The target is a TY-Chap N-terminal domain-containing protein from Arcicella.

Target sequence: MNTALIKIAINKILKEGGDSNYFVIDITKDYYIQAASSKGAEDVFCEAVSNQYLSKESKLSEEQLAKLKQIGWNTPTENNVNFFIERPANNNAAIEALANFISTTISTVYSTDALSKESFQFHLA

Starting nanobody, numbered sequentially: QLQLVESGGGLVQAGGSMRLSCAASRNIGNLIVGWHRQAPGKQRELVAKILGGWTYYADSVKGRFTISRDNTKNTVYLQMNSLKVEDTAVYYCAAWSGREKKEYWGQGTQVTVSS

The predicted pose of the binder on its target:
Amino acid sequence: MNTALIKIAINKILKEGGDSNYFVIDITKDYYIQAASSKGAEDVFCEAVSNQYLSKESKLSEEQLAKLKQIGWNTPTENNVNFFIERPANNNAAIEALANFISTTISTVYSTDALSKESFQFHLA
Amino acid sequence: QLQLVESGGGLVQAGGSMRLSCAASRNIGNLIVGWHRQAPGKQRELVAKILGGWTYYADSVKGRFTISRDNTKNTVYLQMNSLKVEDTAVYYCAAWSGREKKEYWGQGTQVTVSS
Repeated sequence: MNTALIKIAINKILKEGGDSNYFVIDITKDYYIQAASSKGAEDVFCEAVSNQYLSKESKLSEEQLAKLKQIGWNTPTENNVNFFIERPANNNAAIEALANFISTTISTVYSTDALSKESFQFHLA
Repeated sequence: QLQLVESGGGLVQAGGSMRLSCAASRNIGNLIVGWHRQAPGKQRELVAKILGGWTYYADSVKGRFTISRDNTKNTVYLQMNSLKVEDTAVYYCAAWSGREKKEYWGQGTQVTVSS
């Protein structure tokens, strides 16, 4: 389960760096999830890649798009080009819940299971 | 490869308004994009950032500056209202791609606020 690595990443953007923190999870060479926050913040803004940014071969199916909505992602708009959500992260239970939400997305939508530390790219400033 | 070109700078009187534009050579809607500024003799500082619906503003500009984007034009804007002499600086557009581990910077545009 990837939850432990994701939880570490969430804590990093809340507790280290500065006001403009984010990380990207490289799930595959085409699929990604990214999250933004600030040191000391109480919420995290997350995005999951939309078909606008995917090659023809990697387009999400209607079934995958439906799963993203079912899990709880907001669908893209003109202003939010990816699937998106903002979640509380003001205590350990909230951080755990967000990590589980992201982990569930990865396993059920993208059908891949092996993240490593190298899957995570950080910008801490 | 990504190129960023700032425009819209110039001379403005204190209390006035100005809009800066950052035109990108490709779609940047999935990148964190921001405005930084550097006044003479000072360190470059972050002014505002945007990723999707998430925005950040430095305390010195909150309530006066608004960052926004038009993804159909690959352009990010900085609307600057109630300008002060202290806002005088070169303003830079920057974008960060975690997937590429790269920062992209524009050449800058001068904003001069006169009293």

All structures and binding changes here are computational predictions, not experimental observations.

The first variant changes G to I at position 52 and G to A at position 53, in CDR2. G52 only brushes the target's F45, E47, N79 and N80, while the G53 backbone hydrogen-bonds to N80. After these mutations, predicted affinity is much lower, and the starting design remains the template (the best design so far). No reliable pose emerges. Crowding is a plausible cause, though neither mutation is tested alone.

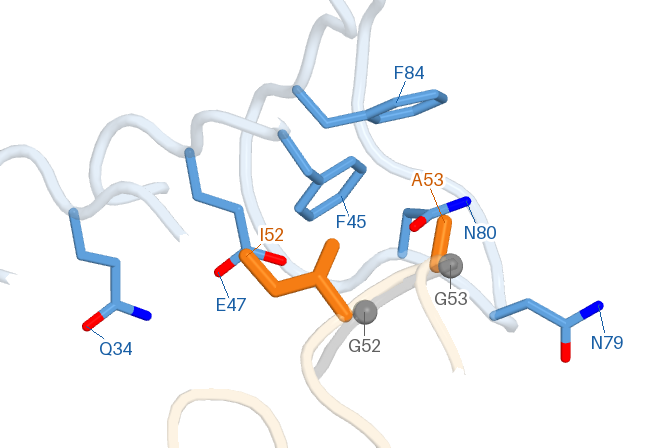
G to I at position 52 and G to A at position 53, overlaid on the earlier pose near target F45, E47 and N80, with old side chains gray, new ones orange and target residues blue. Only one of the repeated predictions is pictured each time, with dashes for its possible hydrogen bonds; some don't hold up in repeat predictions, and the text doesn't count them.

Consider N to M at position 30 in CDR1. The asparagine hydrogen-bonds to target Y32, rests against Y53, and bonds through its backbone to Q34 and Y53. Relative to the template, modelled affinity is lowered. The binding pose becomes uncertain, so it is only a guess that methionine is too long for this site.

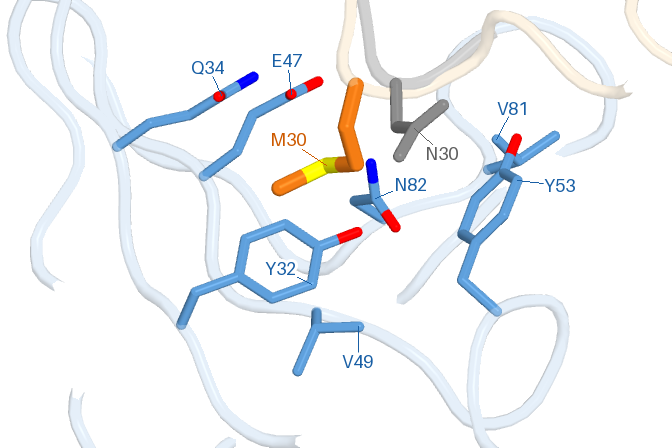
N to M at position 30, with target Y32, Q34 and Y53.

Next come G to S at position 53 and G to L at position 98. G53 has its backbone bond to target N80, and G98, in CDR3, grazes target V24 and Q121. When you put both in, predicted affinity rises sharply, and this becomes the template. S53 adds a side-chain hydrogen bond to N80. L98 nestles among target Y22, V24, F122 and H123 and bonds through its backbone to Q121. Filling that largely hydrophobic patch and reinforcing the polar contact could both help, but their shares can't be separated.

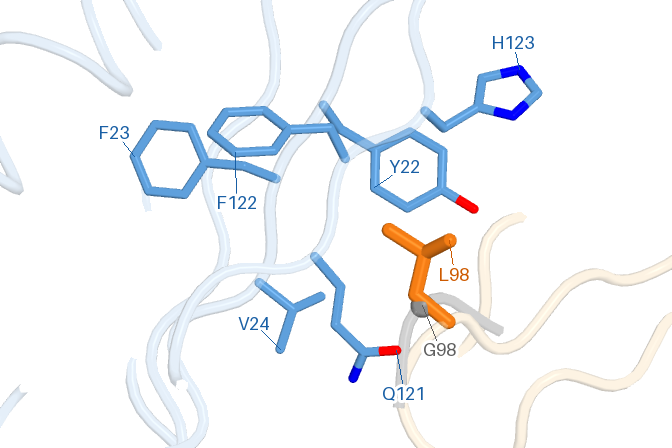
G to L at position 98, with target Y22, V24, F122 and H123.

In CDR1, take N to D at position 27 with I to L at position 32. N27 hydrogen-bonds to target Y53, and I32 leans on target Y22. The prediction for the pair is affinity-enhancing, and both are carried forward. D27 bonds to both Q52 and Y53 of the target and lies against the Y53 ring, while L32 keeps the Y22 contact. A carboxylate may suit those neighbouring hydrogen-bond donors, although leucine's shape could also contribute.

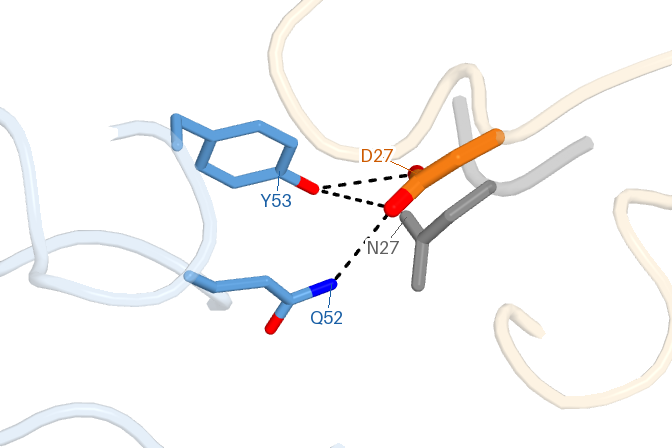
N to D at position 27, with target Q52 and Y53.

W to Y at position 54 replaces a CDR2 ring that covers target A36, S37 and F45. After this mutation, computed affinity is about the same, so the template keeps tryptophan. Tyrosine still meets A36 and F45 but not S37, and the binder's K49 switches hydrogen-bond partners. A smaller aromatic ring apparently covers enough of this surface.

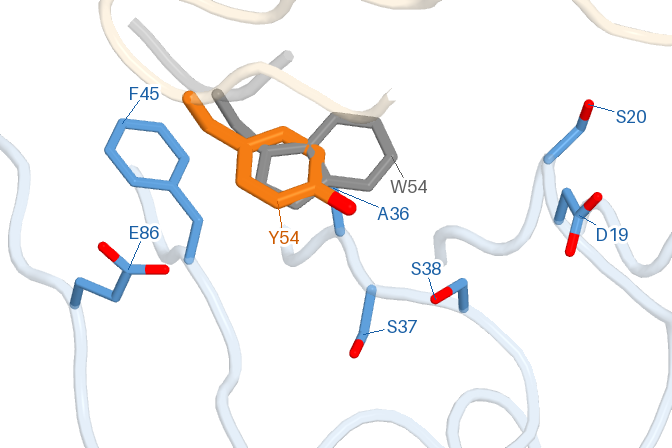
W to Y at position 54, with target A36, S37 and F45.

Now consider Y to K at position 56, where the CDR2 tyrosine lies against target D19 and hydrogen-bonds to it. Expected affinity is neither noticeably raised nor lowered, and tyrosine stays. Lysine touches D19 without a hydrogen bond or salt bridge, so placing opposite charges near each other seems insufficient here.

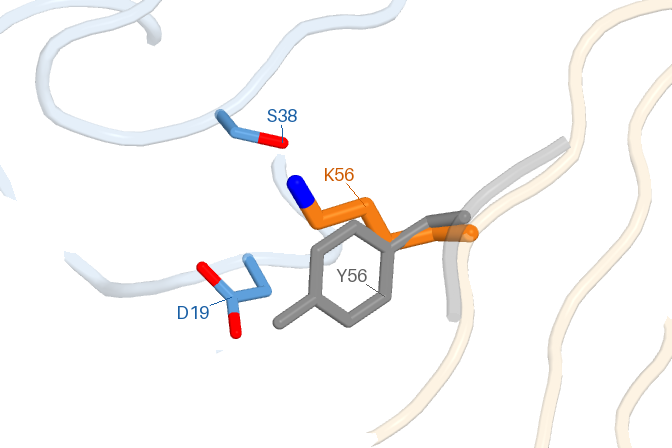
Y to K at position 56, with target D19 and S38.

S to R at position 97 alters a CDR3 residue that hardly reaches target Y22. When you put arginine there, predicted affinity falls steeply. It finds no stable partner, and the binder loses the N30 backbone bond to target Q34, the K49 bond to target H123 and the N71 contact with target V81. The bulky, charged side chain may shift how the whole nanobody sits.

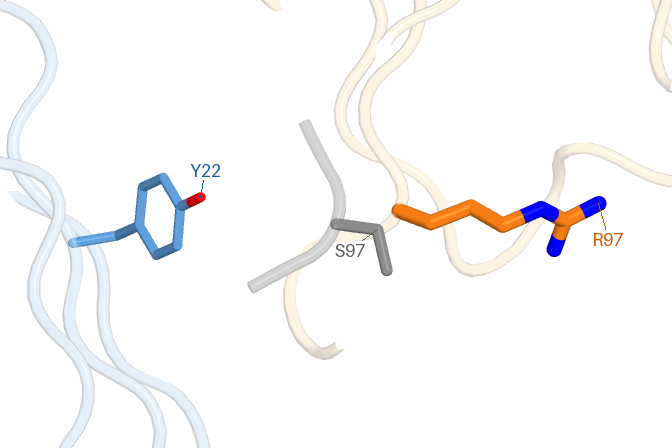
S to R at position 97, with target Y22.

Next door is L to I at position 98. The leucine contacts target Y22, F23, V24, Q121, F122 and H123, with backbone bonds to Y22 and Q121. The computed verdict is strongly affinity-reducing. Isoleucine loses the F23 contact and the Q121 bond, and binder K101 also leaves Q121. Both side chains are hydrophobic, so the likely problem is isoleucine's branch close to the backbone.

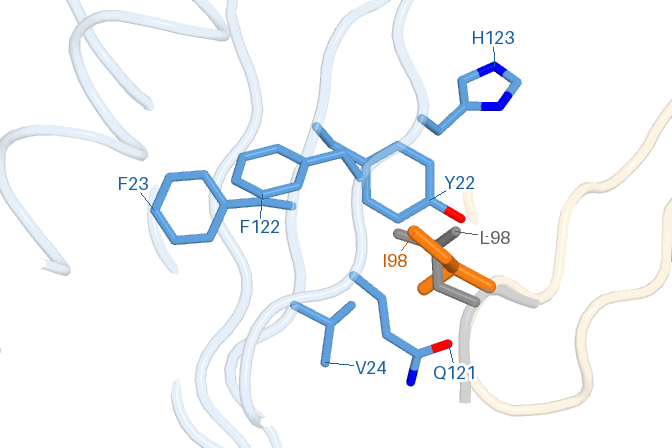
L to I at position 98, with target Y22, F23, V24 and Q121.

K to S at position 49 shortens a CDR2 side chain that sits against target S20 and hydrogen-bonds to S20 and H123. After the mutation, predicted affinity is higher, and serine joins the template. It keeps the S20 bond, while binder L32 now reaches target H123. Removing the long, charged lysine may let these surfaces settle together.

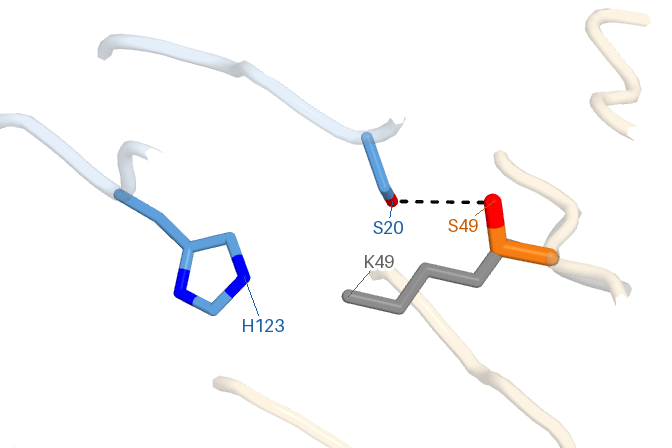
K to S at position 49, with target S20 and H123.

Consider G to Y at position 29, a CDR1 glycine that now only skims target Y53 and V81. Modelled affinity is essentially unchanged, and glycine stays. Tyrosine contacts target E47, Y53, N80, V81 and N82, hydrogen-bonding to E47 and the V81 backbone, while binder D27 loses its bond to target Q52. The contacts don't explain why so much added interface brings no gain.

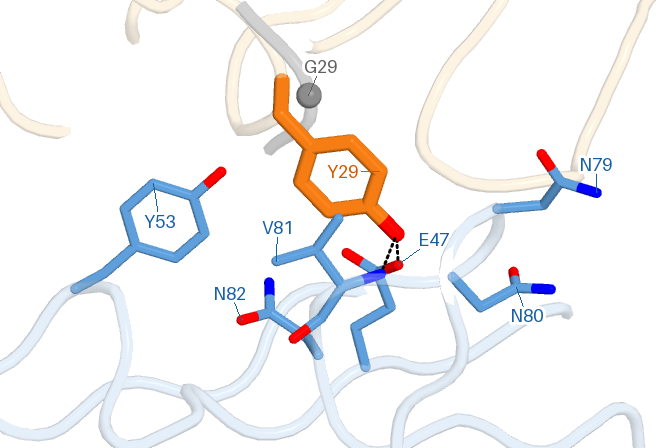
G to Y at position 29, with target E47, Y53 and V81.

Another variant combines L to R at position 51 with L to K at position 98. L51, in CDR2, touches target Y22, and L98 fills the patch around target V24 and F122. When you introduce both, expected affinity falls a long way, and no dependable pose is found. Burying charges where leucines sat is probably costly, though either mutation could be responsible.

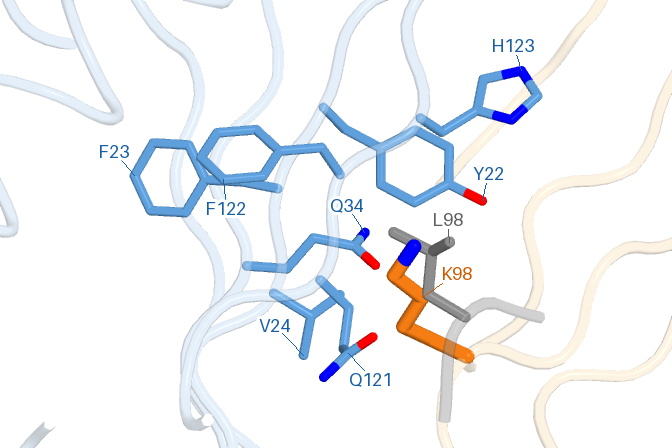
L to K at position 98, with target Y22, V24 and F122.

Take S to K at position 53 with W to H at position 96. S53 bonds to target N80 through side chain and backbone, while W96, in CDR3, rests on target H123 and makes a backbone bond to Y22. The pair is predicted to be roughly affinity-neutral and isn't kept. Both backbone bonds survive. K53 lies along target F45, N80 and F84, and H96 adds hydrogen bonds to target Y22 and H123. These may simply offset the lost serine bond and the smaller ring.

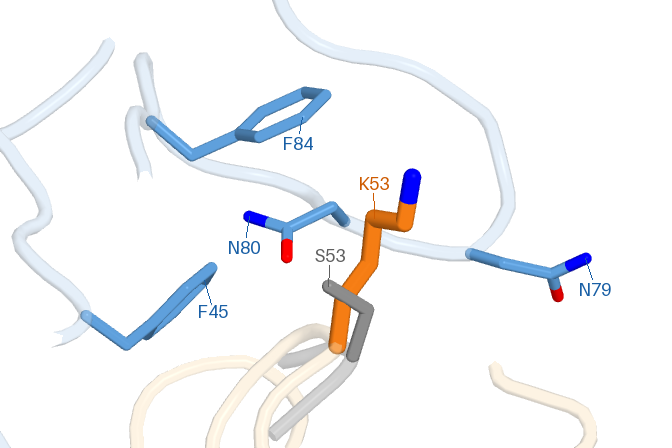
S to K at position 53, with target F45, N80 and F84.

N to L at position 30 comes next, with W to L at position 54. N30 bonds to target Y32 and Q34 and touches Y53, and W54 covers target A36, S37 and F45. After both mutations, computed affinity is far lower, with no trustworthy pose to inspect. Leucine may fit the first site poorly, fail to replace a broad ring at the second, or both.

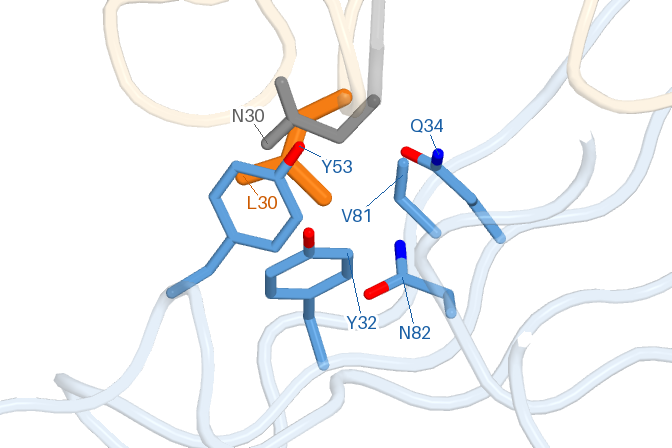
N to L at position 30, overlaid on the earlier pose near target Y32, Q34 and Y53.

Consider L to S at position 32, where leucine spans target Y22 and H123. Relative to the template, predicted affinity is lowered. Serine reaches only Y22, and binder L98 loses its backbone bond to that residue. Hydrophobic bulk here seems to support the neighbouring CDR3 contacts too.

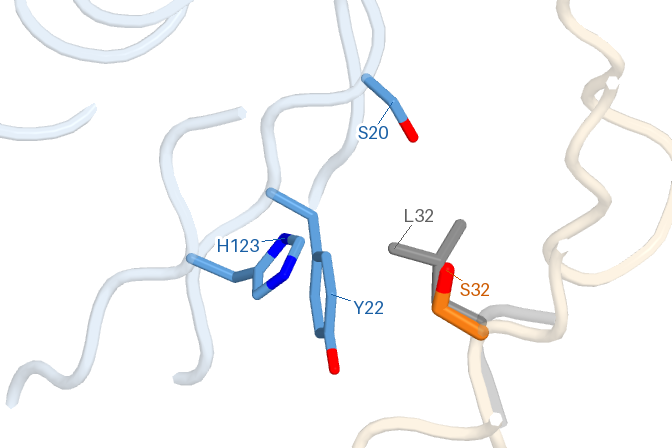
L to S at position 32, with target S20, Y22 and H123.

The following variant pairs L to S at position 32 with N to L at position 30. In the template, L32 meets target Y22 and H123, and N30 meets target Y32, Q34 and Y53. When you put both in, modelled affinity falls heavily. S32 retains only Y22 and L30 only Y53, while binder W96 and L98 lose their backbone bonds to Y22. The drop exceeds that for serine alone, suggesting that leucine at 30 carries its own cost, perhaps by displacing the backbone from Q34.

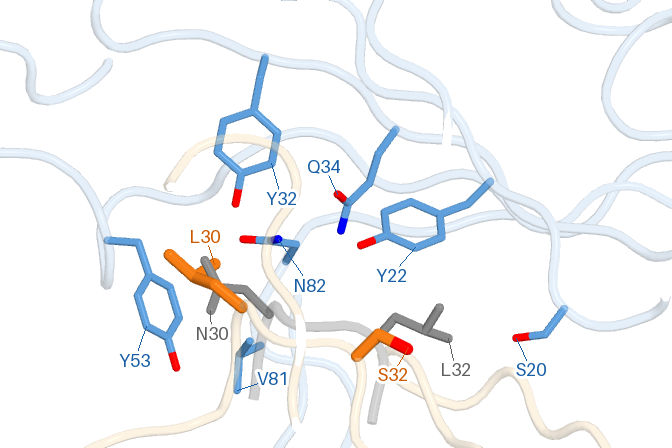
N to L at position 30 and L to S at position 32, with target Y22, Y32, Q34 and Y53.

Now take L to N at position 51 with W to A at position 96. L51 touches target Y22, and W96 engages target Y22 and H123. This combination is computed to be affinity-reducing. N51 contacts target A36 instead, and A96 scarcely reaches its old partners. Backbone bonds from binder N30 and S53 to the target also disappear. Lost hydrophobic coverage is a likely cause, but it can't be assigned to one position.

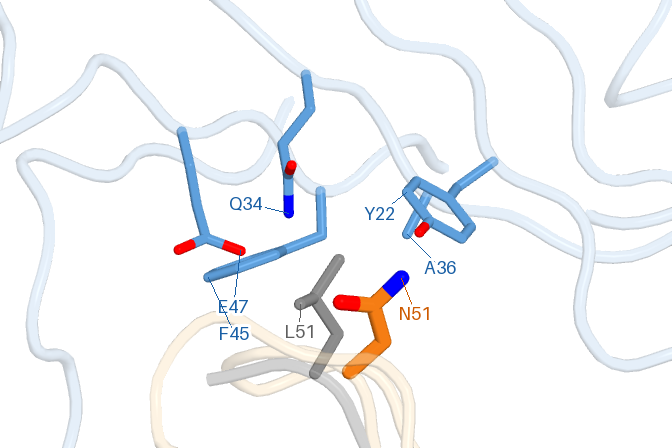
L to N at position 51, with target Y22, Q34 and A36.

D to S at position 27 is paired with G to S at position 52. D27 bonds to target Q52 and Y53, and G52 lightly touches target F45, E47, N79 and N80. After these mutations, expected affinity is lower. S27 keeps only the Y53 bond, while S52 meets F45 and bonds to E47, N80 and the N79 backbone. The losses at 27 may outweigh those additions, or position 52 may need glycine's size and flexibility.

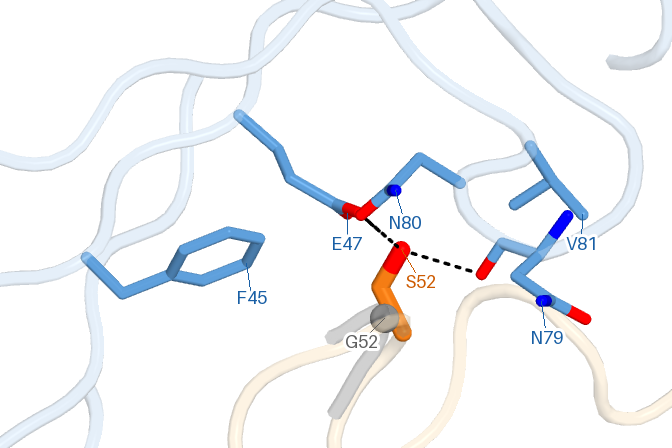
G to S at position 52, with target F45, E47, N79 and N80.

Consider N to V at position 30 with K to H at position 101. N30 contacts target Y32, Q34 and Y53, and K101, in CDR3, lies against target Q121. Predicted affinity is about level with the template, which stays. V30 loses the Y32 bond but keeps the Q34 backbone bond and Y53 contact, and H101 adds a hydrogen bond to Q121. Compactness at 30 may matter more than bonding to Y32, unless histidine masks a loss.

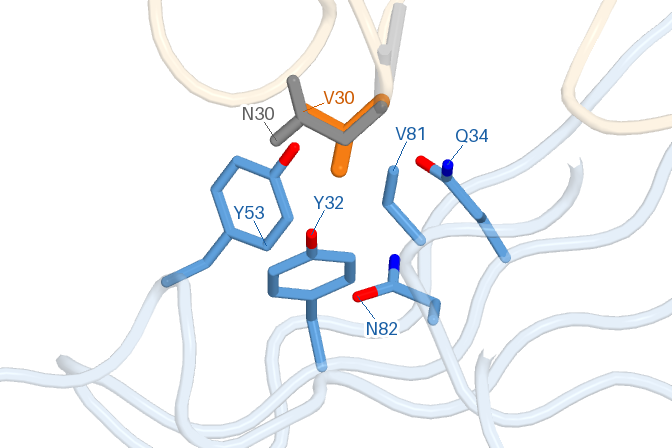
N to V at position 30, with target Y32, Q34 and Y53.

L to I at position 51 reshapes the side chain resting on target Y22. When you put isoleucine in, modelled affinity roughly holds, and leucine is retained. I51 touches target Q34 as well as Y22, so this site appears to accept either branching pattern.

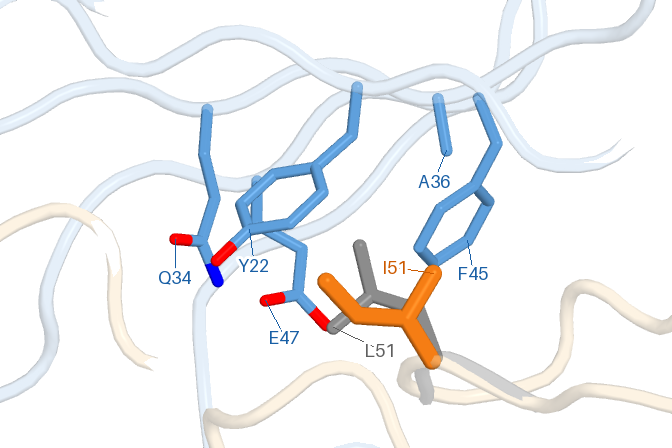
L to I at position 51, with target Y22 and Q34.

The best design overall carries N to D at position 27, I to L at position 32, K to S at position 49, G to S at position 53 and G to L at position 98. It is predicted to bind far better than the starting nanobody, with a confidently modelled interface.

Final sequence: QLQLVESGGGLVQAGGSMRLSCAASRDIGNLLVGWHRQAPGKQRELVASILGSWTYYADSVKGRFTISRDNTKNTVYLQMNSLKVEDTAVYYCAAWSLREKKEYWGQGTQVTVSS

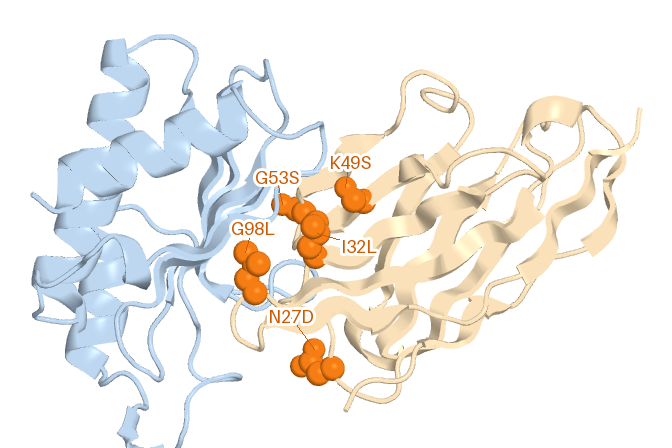
The final complex, with the target pale blue, the binder pale orange and side chains that differ from the start as orange spheres.

For this target, the predictions favor hydrophobic coverage of the strand surface around Y22, V24, F122 and H123. On the binder, that means leucine specifically at 98, leucine at 32, leucine or isoleucine at 51, and probably a ring at 96. An aromatic residue at 54 covers target A36 and F45. Around these, the favored design uses short polar side chains: D27 for target Q52 and Y53, S49 for target S20, and S53 for target N80, although 53 seems tolerant. It also keeps a compact residue at 30, with its backbone bonded to target Q34, and the untested salt bridge from binder R99 to target D26.

The predictions argue against isoleucine at 98, arginine at 97, serine at 32, and methionine or leucine at 30. Paired mutations also caution against putting charges at 51 and 98 or replacing glycine at 52. Overall, they favor side chains that fit while preserving the backbone hydrogen bonds over those that merely add contacts.